# Mutations in a nanobody designed against a DUF427 domain protein

The starting design, a 115-residue nanobody (VHH), sat against a DUF427 domain-containing protein from an uncultured Shewanella species. All structures and effects on binding were computed, not measured.

Target: MSELTQHYADIKPSSQHVQFMLDGVIVANSHQALILKEVSPKGEFPPVWYIPVGDIIGTYLDKTNLHTFCPIKGEASYYSMNVNGTVYDNIVWYYSDPLPPVAAIKGYVSFDLSRVSHSIIS

Starting binder: QVQLQESGGGLVQAGGSLRLSCAVSGIPVSIAFMYWYRQAPGKQRELVAIIMIDGDIIYADSAKGRFTISRDNTKNTVYLQMDNLKPEDTAVYYCNAGISGDRYWGQGTQVTVSS

Co-folded model of the target and the binder:
């Protein structure tokens, strides 16, 4: 890898059953997660779980107008979640047209793990 | 009980068009992530398109520019308009709904594109 590829991601599937919770409420379950490990010039990021969009509980979701850009992933779109009357802004994201290095995350979402907790079931 | 029924498949010449329908009962399509998948003989099932609960659309690279997914909430039906069909589009096409962490599948509809 050249110096120009200091920003990269490695994606591996997981067969584990992962459950995501917000304020004690289950907001997603998946047996088809991907684990993304991202390295940038600023260092390695903590691993991030991506799950198929259909494994999230859609009744909690509110679309937002936030869009962000990652040079290796592309443009992210966001949802907030409303759980028991509490709004968690921009806590879910996805890439509808991910760039080639991370093409595998097409159709997947991820969560802000500083606010969303997760557990491996079994 | 949730049921998905695909229709609209058939035999078509290369360059032709087909419109697939997925009639859904038991849930409103407006609250589900709706998918089209396809599976050719001897191949793994692959994504074709997703329509998100907010109406945003994701296409597989093989579908972009030729296929259009849409949703009619009044008829509780999802469509896949397939234009400029090629022999490699020959497959069984499946509708799938994701809601509340559960996945529901239709039985599929055969699309055959002859050269």
């Amino acid at each position: 890898m050249s110096e120009l590829t200091q920003h990269y991601a490695d994606i591996k599937p997981s067969s584990q059953h992962v459950q995501f919770m917000l304020d004690g409420v289950i907001v997603a379950n998946s047996h088809q997660a991907l684990i993304l490990k991202e390295v940038s010039p600023k260092g390695e990021f903590p691993p991030v779980w991506y799950i198929p969009v259909g494994d999230i509980i859609g009744t909690y979701l509110d679309k937002t107008n936030l869009h962000t850009f990652c040079p290796i992933k592309g443009e992210a779109s966001y949802y907030s979640m409303n759980v028991n009357g509490t709004v968690y802004d921009n806590i879910v994201w996805y890439y509808s047209d991910p760039l080639p290095p991370v093409a595998a995350i097409k159709g997947y979402v991820s969560f802000d793990l500083s606010r969303v907790s997760h557990s491996i079931i079994s | 009980q949730v049921q998905l029924q695909e229709s609209g498949g058939g035999l078509v010449q290369a360059g032709g068009s087909l419109r697939l329908s997925c009639a859904v009962s038991g849930i409103p399509v407006s609250i589900a992530f709706m998918y089209w998948y396809r599976q050719a003989p001897g191949k793994q099932r692959e994504l074709v398109a997703i329509i998100m609960i907010d109406g945003d659309i994701i296409y597989a690279d093989s579908a972009k520019g030729r296929f259009t997914i849409s949703r009619d909430n009044t008829k509780n039906t999802v469509y896949l308009q397939m234009d400029n069909l090629k022999p490699e589009d020959t497959a069984v096409y499946y509708c799938n709904a994701g809601i509340s962490g559960d996945r529901y599948w239709g039985q599929g509809t055969q699309v055959t594109v002859s050269s």

Numbering is sequential along each chain, not by an antibody scheme. The binder's CDR1 and CDR2 covered a helical patch around target V53 and G54, with CDR2 extending to target Y79 and Y94. Salt bridges reached target D55, K63, D97 and K106. Each trial was compared with the best design so far, termed the parent sequence.

## Trial 1: I50L

I50L replaced a CDR2 residue that packed on target V53. The predicted grip loosened. No reliable bound arrangement emerged, suggesting that side-chain shape mattered here as well as hydrophobicity.

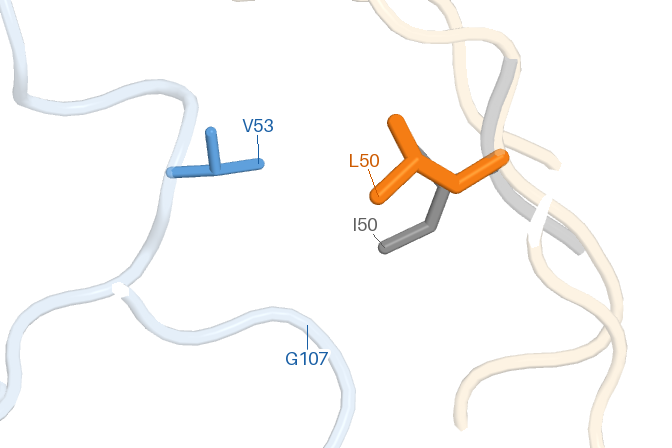
I50L near target V53 and G107, with the old side chain gray, the new one orange and target residues blue. Only one of the repeated predictions is pictured each time, with dashes for its possible hydrogen bonds; the text goes by what most predictions agree on, which may be fewer bonds.

## Trial 2: I50N and G101L

I50N made the contact with target V53 polar, while G101L enlarged a CDR3 glycine that grazed target G54 to I57. Together they strongly disfavored predicted binding. The binder's placement became uncertain, perhaps through lost hydrophobic packing, crowding or both.

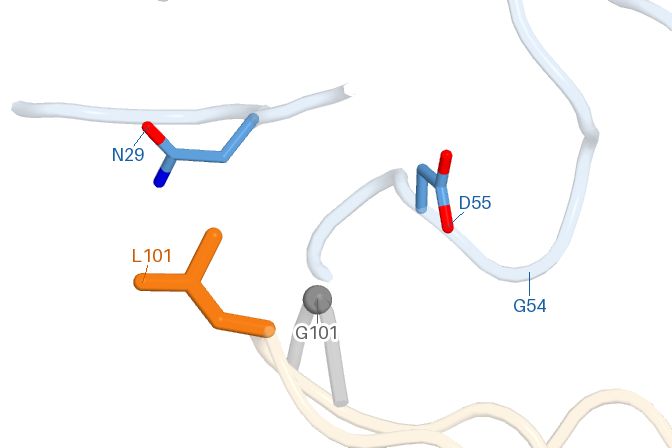
G101L near target N29, G54 and D55, overlaid on the parent pose.

## Trial 3: M52F and G101R

M52F altered a CDR2 residue lying against target V53, Y79 and Y94, and G101R added a long cation beside target G54 to I57. The modelled interaction lost strength. With no dependable pose, the cost could not be assigned to either mutation.

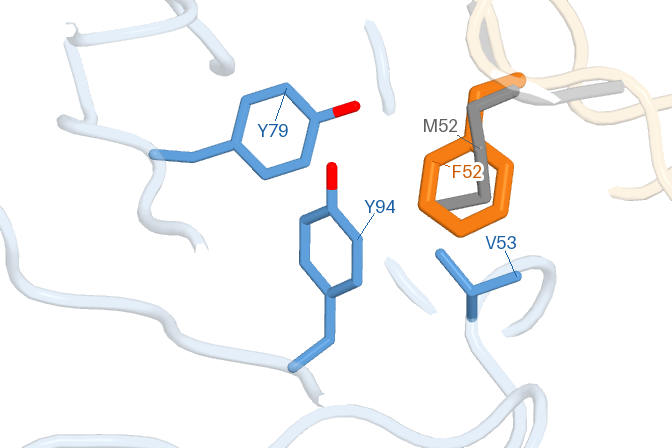
M52F with target V53, Y79 and Y94.

## Trial 4: G98P

G98P changed a CDR3 glycine that brushed target G54. Predicted affinity moved downward. The complex was poorly defined, possibly because proline restricted the backbone at the base of the loop.

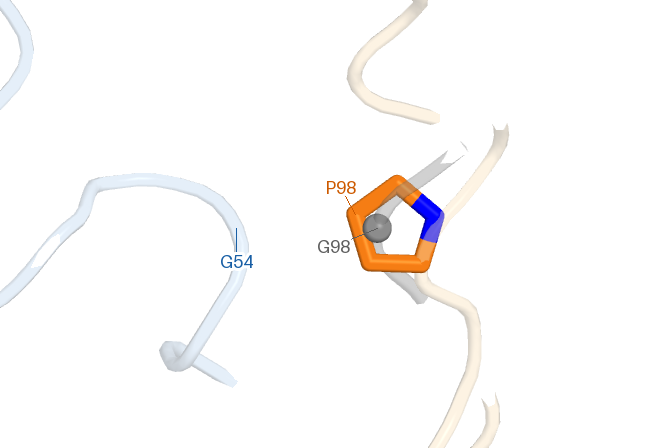
G98P beside target G54.

## Trial 5: G98A and R103A

G98A added a methyl group near target G54, and R103A removed the CDR3 salt bridge to target D55. The computed grip stayed about as it was, and neither mutation was retained. Binder A98 packed on target G54, which may have offset the loss of steady contact at position 103.

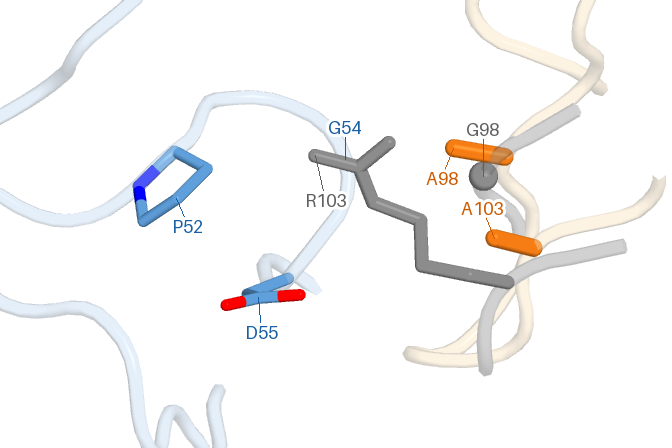
G98A and R103A near target P52, G54 and D55.

## Trial 6: F33N and Y35R

F33N and Y35R altered CDR1, where F33 packed on target V53, G54, I56 and L61, and Y35 hydrogen-bonded to the target G54 backbone. The pair sharply disfavored modelled binding. No convincing pose remained, plausibly because two aromatic rings covering the patch had been removed together.

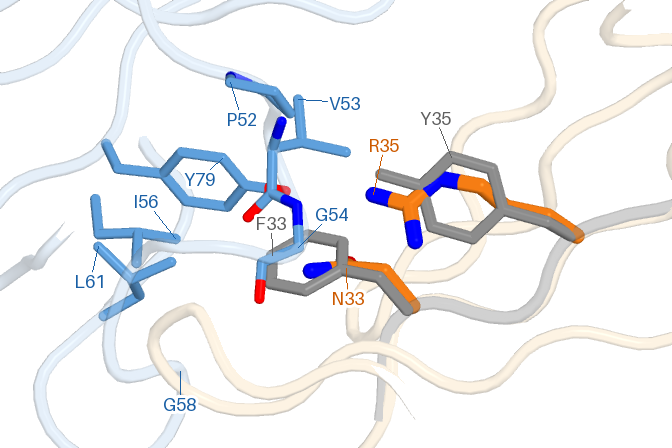
F33N and Y35R overlaid on the parent pose, near target V53, G54, I56 and L61.

## Trial 7: Y35R and S100D

Y35R again replaced the partner of target G54, now alongside S100D at a CDR3 serine that skimmed target I57. The predicted interaction roughly kept its strength, and the parent sequence stood. Binder R35 lost the hydrogen bond, but D100 packed on target I57 and binder R103 reached target Q32 and P52, possibly compensating.

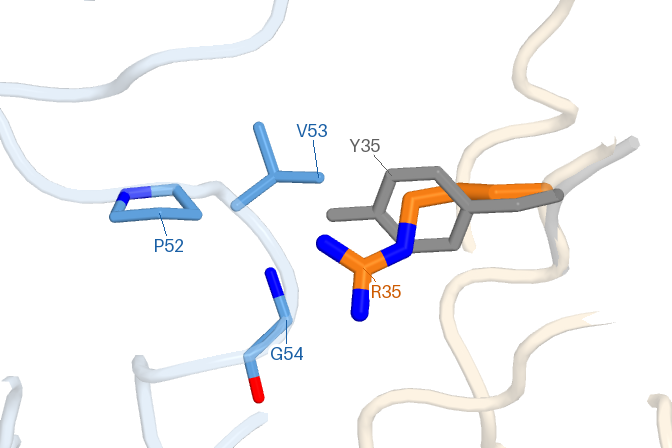
Y35R with target P52, V53 and G54.

## Trial 8: S100N and G101V

S100N and G101V enlarged two CDR3 residues that made only glancing contact around target I57. Expected affinity moved upward, and both mutations entered the parent sequence. Binder N100 hydrogen-bonded to target T59, and V101 packed on target A28, N29, I56 and I57. Binder I31 also gained contact with target T59, and Y35 with target V53. The compact valine probably filled unused space, although its contribution was not isolated.

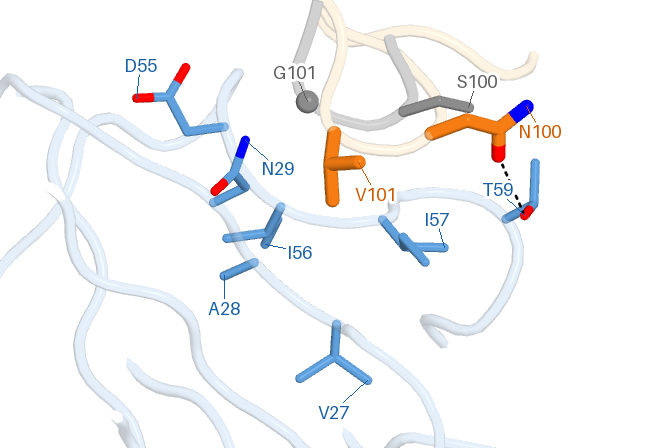
S100N and G101V with target A28, N29, I56, I57 and T59.

## Trial 9: M52L and Y59L

M52L changed the CDR2 residue spanning target V53, Y79 and Y94, and Y59L changed one whose backbone hydrogen-bonded to target K106. The modelled grip loosened. That bond survived, but binder L52 and D54 no longer packed on target Y79, suggesting that leucine lacked the necessary reach. CDR3 also lost packing on target G54 and I56.

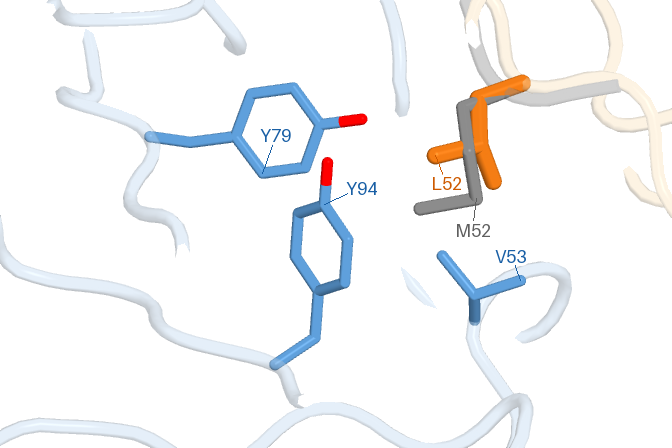
M52L with target V53, Y79 and Y94.

## Trial 10: I58S and I99S

I58S shortened a CDR2 residue resting on target S96 and K106, and I99S a CDR3 residue only just reaching target G54. The pair heavily disfavored computed binding. The binder could not be placed reliably; lost hydrophobic bulk at either site could have been responsible.

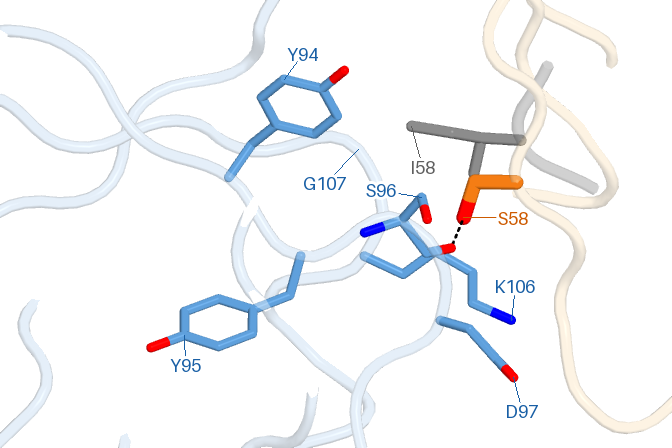
I58S near target Y94, S96, D97 and K106.

## Trial 11: I99F

I99F put an aromatic ring at the CDR3 position that grazed target G54. The predicted interaction gained greatly in strength, and the variant became the parent sequence. Binder F99 still scarcely met the target, so contacts did not explain the gain. The ring may have supported the loop's conformation.

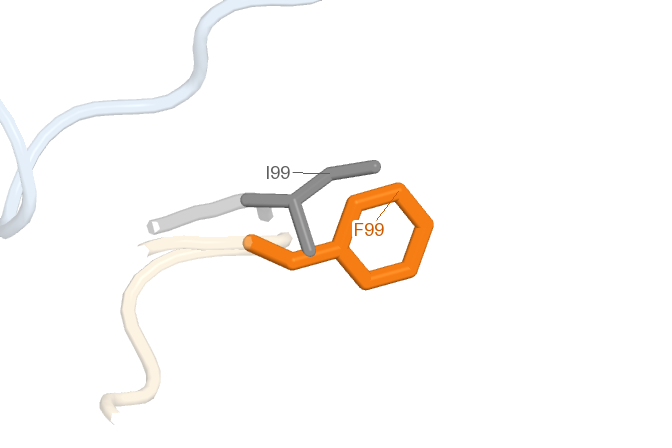
I99F, with no target residue close enough to be drawn.

## Trial 12: I50M and F99Q

I50M replaced the branched side chain on target V53, and F99Q removed the ring marginally touching target G54. Predicted affinity fell steeply. No trustworthy pose was found, in keeping with trials 1 and 10, though the two effects could not be separated.

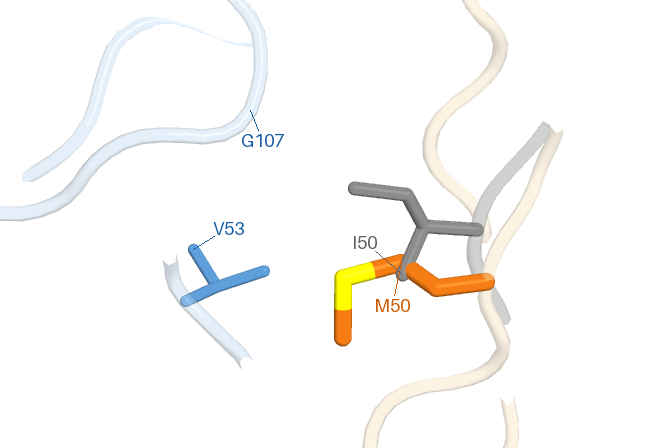
I50M near target V53 and G107.

## Trial 13: R103M

R103M neutralized an arginine that now packed on target G54 as well as pairing with target D55. The computed grip loosened greatly. Binder M103 kept the packing but lost the salt bridge, and V101 left target I56. The charge pair probably anchored this version of CDR3, although the earlier loop had tolerated its removal alongside G98A.

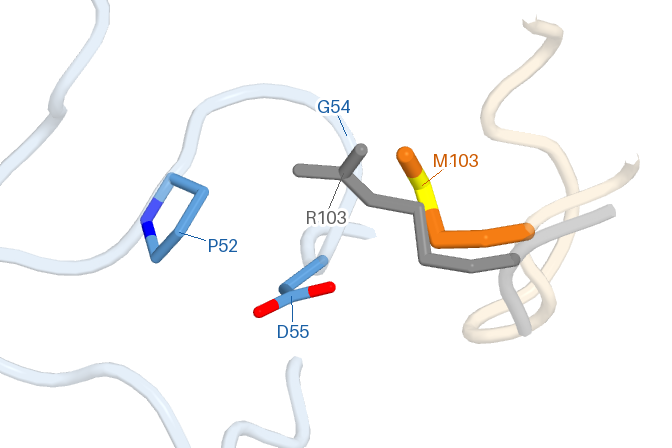
R103M with target P52, G54 and D55.

## Trial 14: Y35R and I53P

Y35R removed the tyrosine bonded to target G54, and I53P changed a CDR2 residue packed on target G58. The combination strongly disfavored predicted binding. The pose became uncertain. Because Y35R had been tolerated in trial 7, proline may have distorted CDR2, but the parent sequence and accompanying mutation both differed.

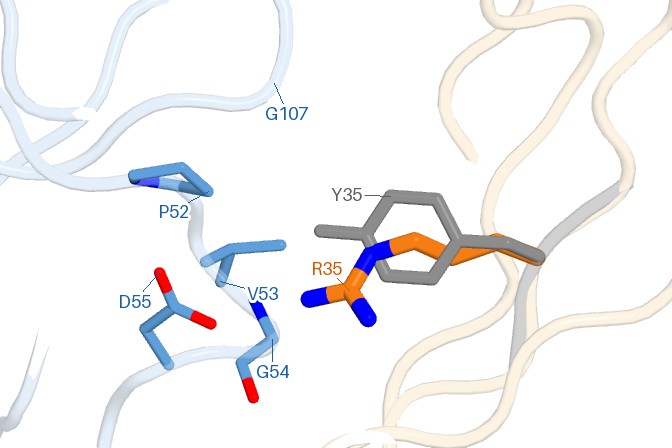
Y35R overlaid on the parent pose, near target P52, V53, G54 and D55.

## Trial 15: M52L and I53L

M52L revisited the contact with target V53, Y79 and Y94, while I53L reshaped the contact with target G58. The modelled interaction lost strength. Binder L53 kept its contact, but L52 again missed target Y79, as did binder D54, and V101 lost target I56. The recurrence implicated leucine at position 52.

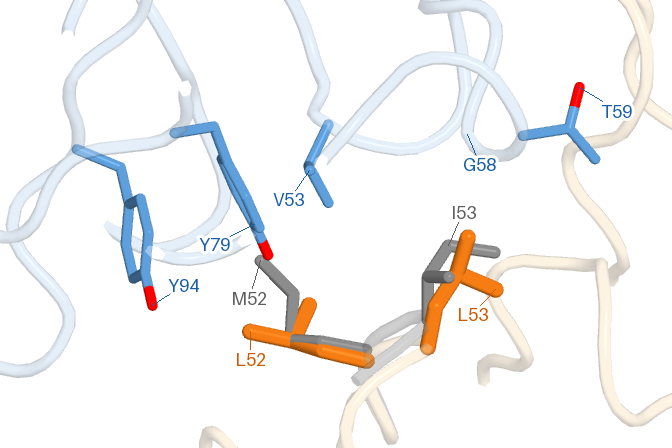
M52L and I53L with target V53, G58, Y79 and Y94.

## Trial 16: N100E and R103S

N100E changed a residue by now only brushing target I57 and T59, and R103S removed the arginine engaging target G54 and D55. Expected affinity dropped sharply. Binder E100 grazed target I57, S103 made no stable contact, and V101 lost target I56. As in trial 13, the missing salt bridge was a likely contributor.

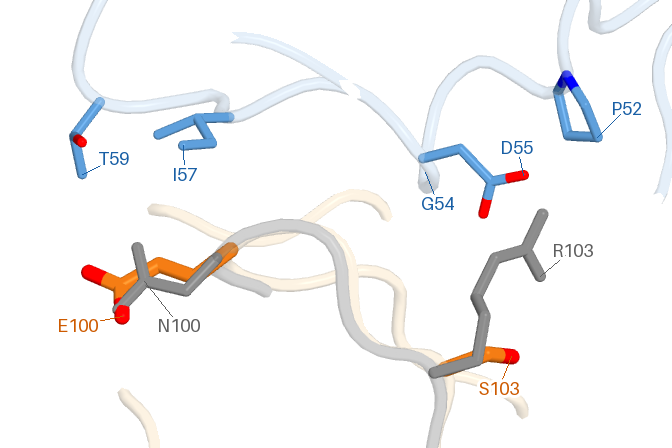
N100E and R103S near target G54, D55, I57 and T59.

## Trial 17: I31V

I31V trimmed a CDR1 residue packed on target T59. The predicted grip was essentially unchanged, and the mutation was not retained. Valine preserved the contact, suggesting that the extra carbon contributed little.

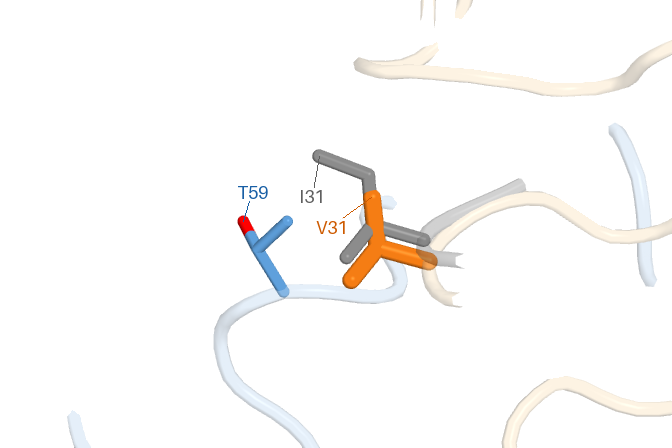
I31V beside target T59.

## Trial 18: F33T

F33T replaced the CDR1 ring covering target V53, G54, I56, G58 and L61. It severely disfavored modelled binding. Threonine reached only target G54, and binder M52, D54 and V101 lost packing on target V53, K63 and I56, respectively. The ring apparently helped seat the neighboring loops.

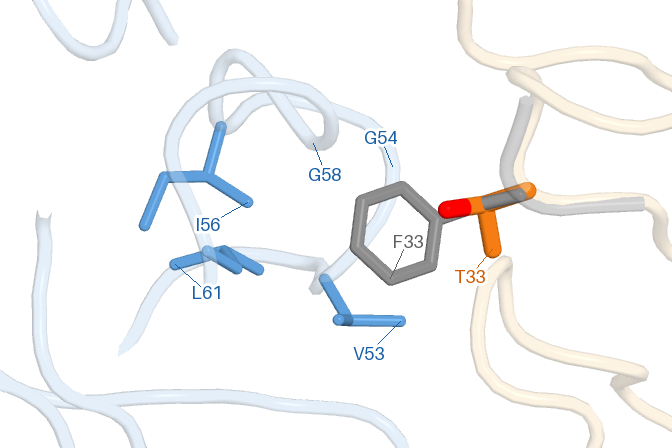
F33T with target V53, G54, I56, G58 and L61.

## Trial 19: I31N and M52F

I31N made the residue on target T59 polar, and M52F placed a ring against target V53, Y79 and Y94. The predicted interaction gained strength, and both mutations were kept. Both positions retained their contacts, although binder D54 stopped packing on target K63. Phenylalanine may have suited the two tyrosines, with the loss in trial 3 reflecting G101R or the earlier parent sequence, but neither mutation was tested alone.

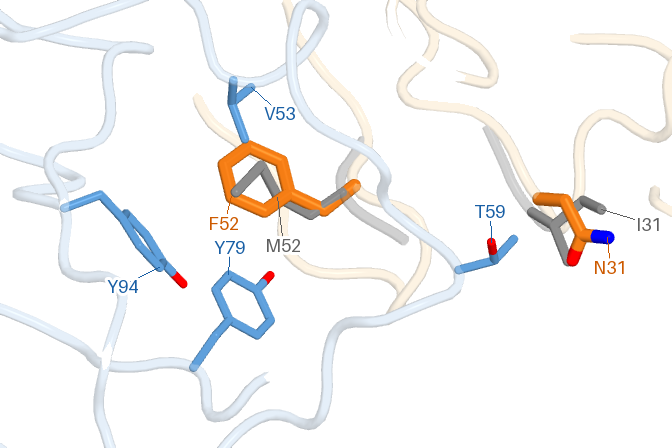
I31N and M52F with target V53, T59, Y79 and Y94.

## Final design and target preferences

The best design carried I31N, M52F, I99F, S100N and G101V. It had a confidently modelled interface and was predicted to bind far better than the starting design.

Final binder: QVQLQESGGGLVQAGGSLRLSCAVSGIPVSNAFMYWYRQAPGKQRELVAIIFIDGDIIYADSAKGRFTISRDNTKNTVYLQMDNLKPEDTAVYYCNAGFNVDRYWGQGTQVTVSS

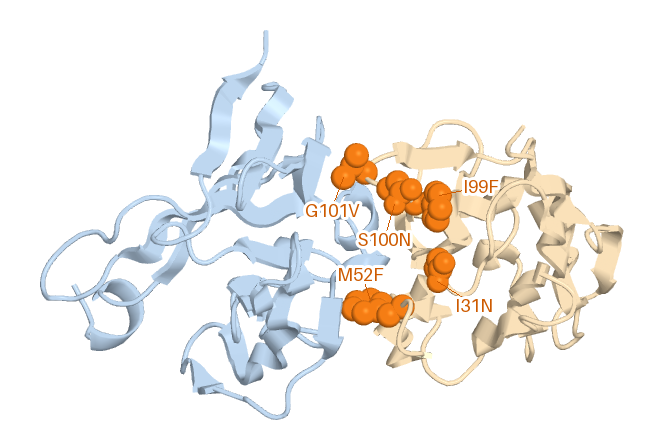
The final complex, with the target pale blue, the binder pale orange and side chains differing from the start as orange spheres.

The predictions favored hydrophobic coverage of the helical patch around target V53 and G54, using phenylalanine at binder position 33 and isoleucine at 50, with Y35 bonding to the target backbone. Binder position 52 appeared to need enough reach for target Y79, which methionine and phenylalanine provided. In CDR3, they favored phenylalanine at 99, compact valine at 101 (introduced with N100), and arginine at 103 opposite target D55. Binder D54, D56, I58, Y59, D61 and K64 completed the interface along target K63, Y79, Y94, S96, D97 and K106, while position 31 tolerated variation.

The predictions argued against small residues at 33, leucine at 50 or 52, proline at 98, and loss of the charge at 103 in the final loop. Polar residues at 50, 58 or 99, proline at 53 and long side chains at 101 also fared poorly, but were tested only in combination.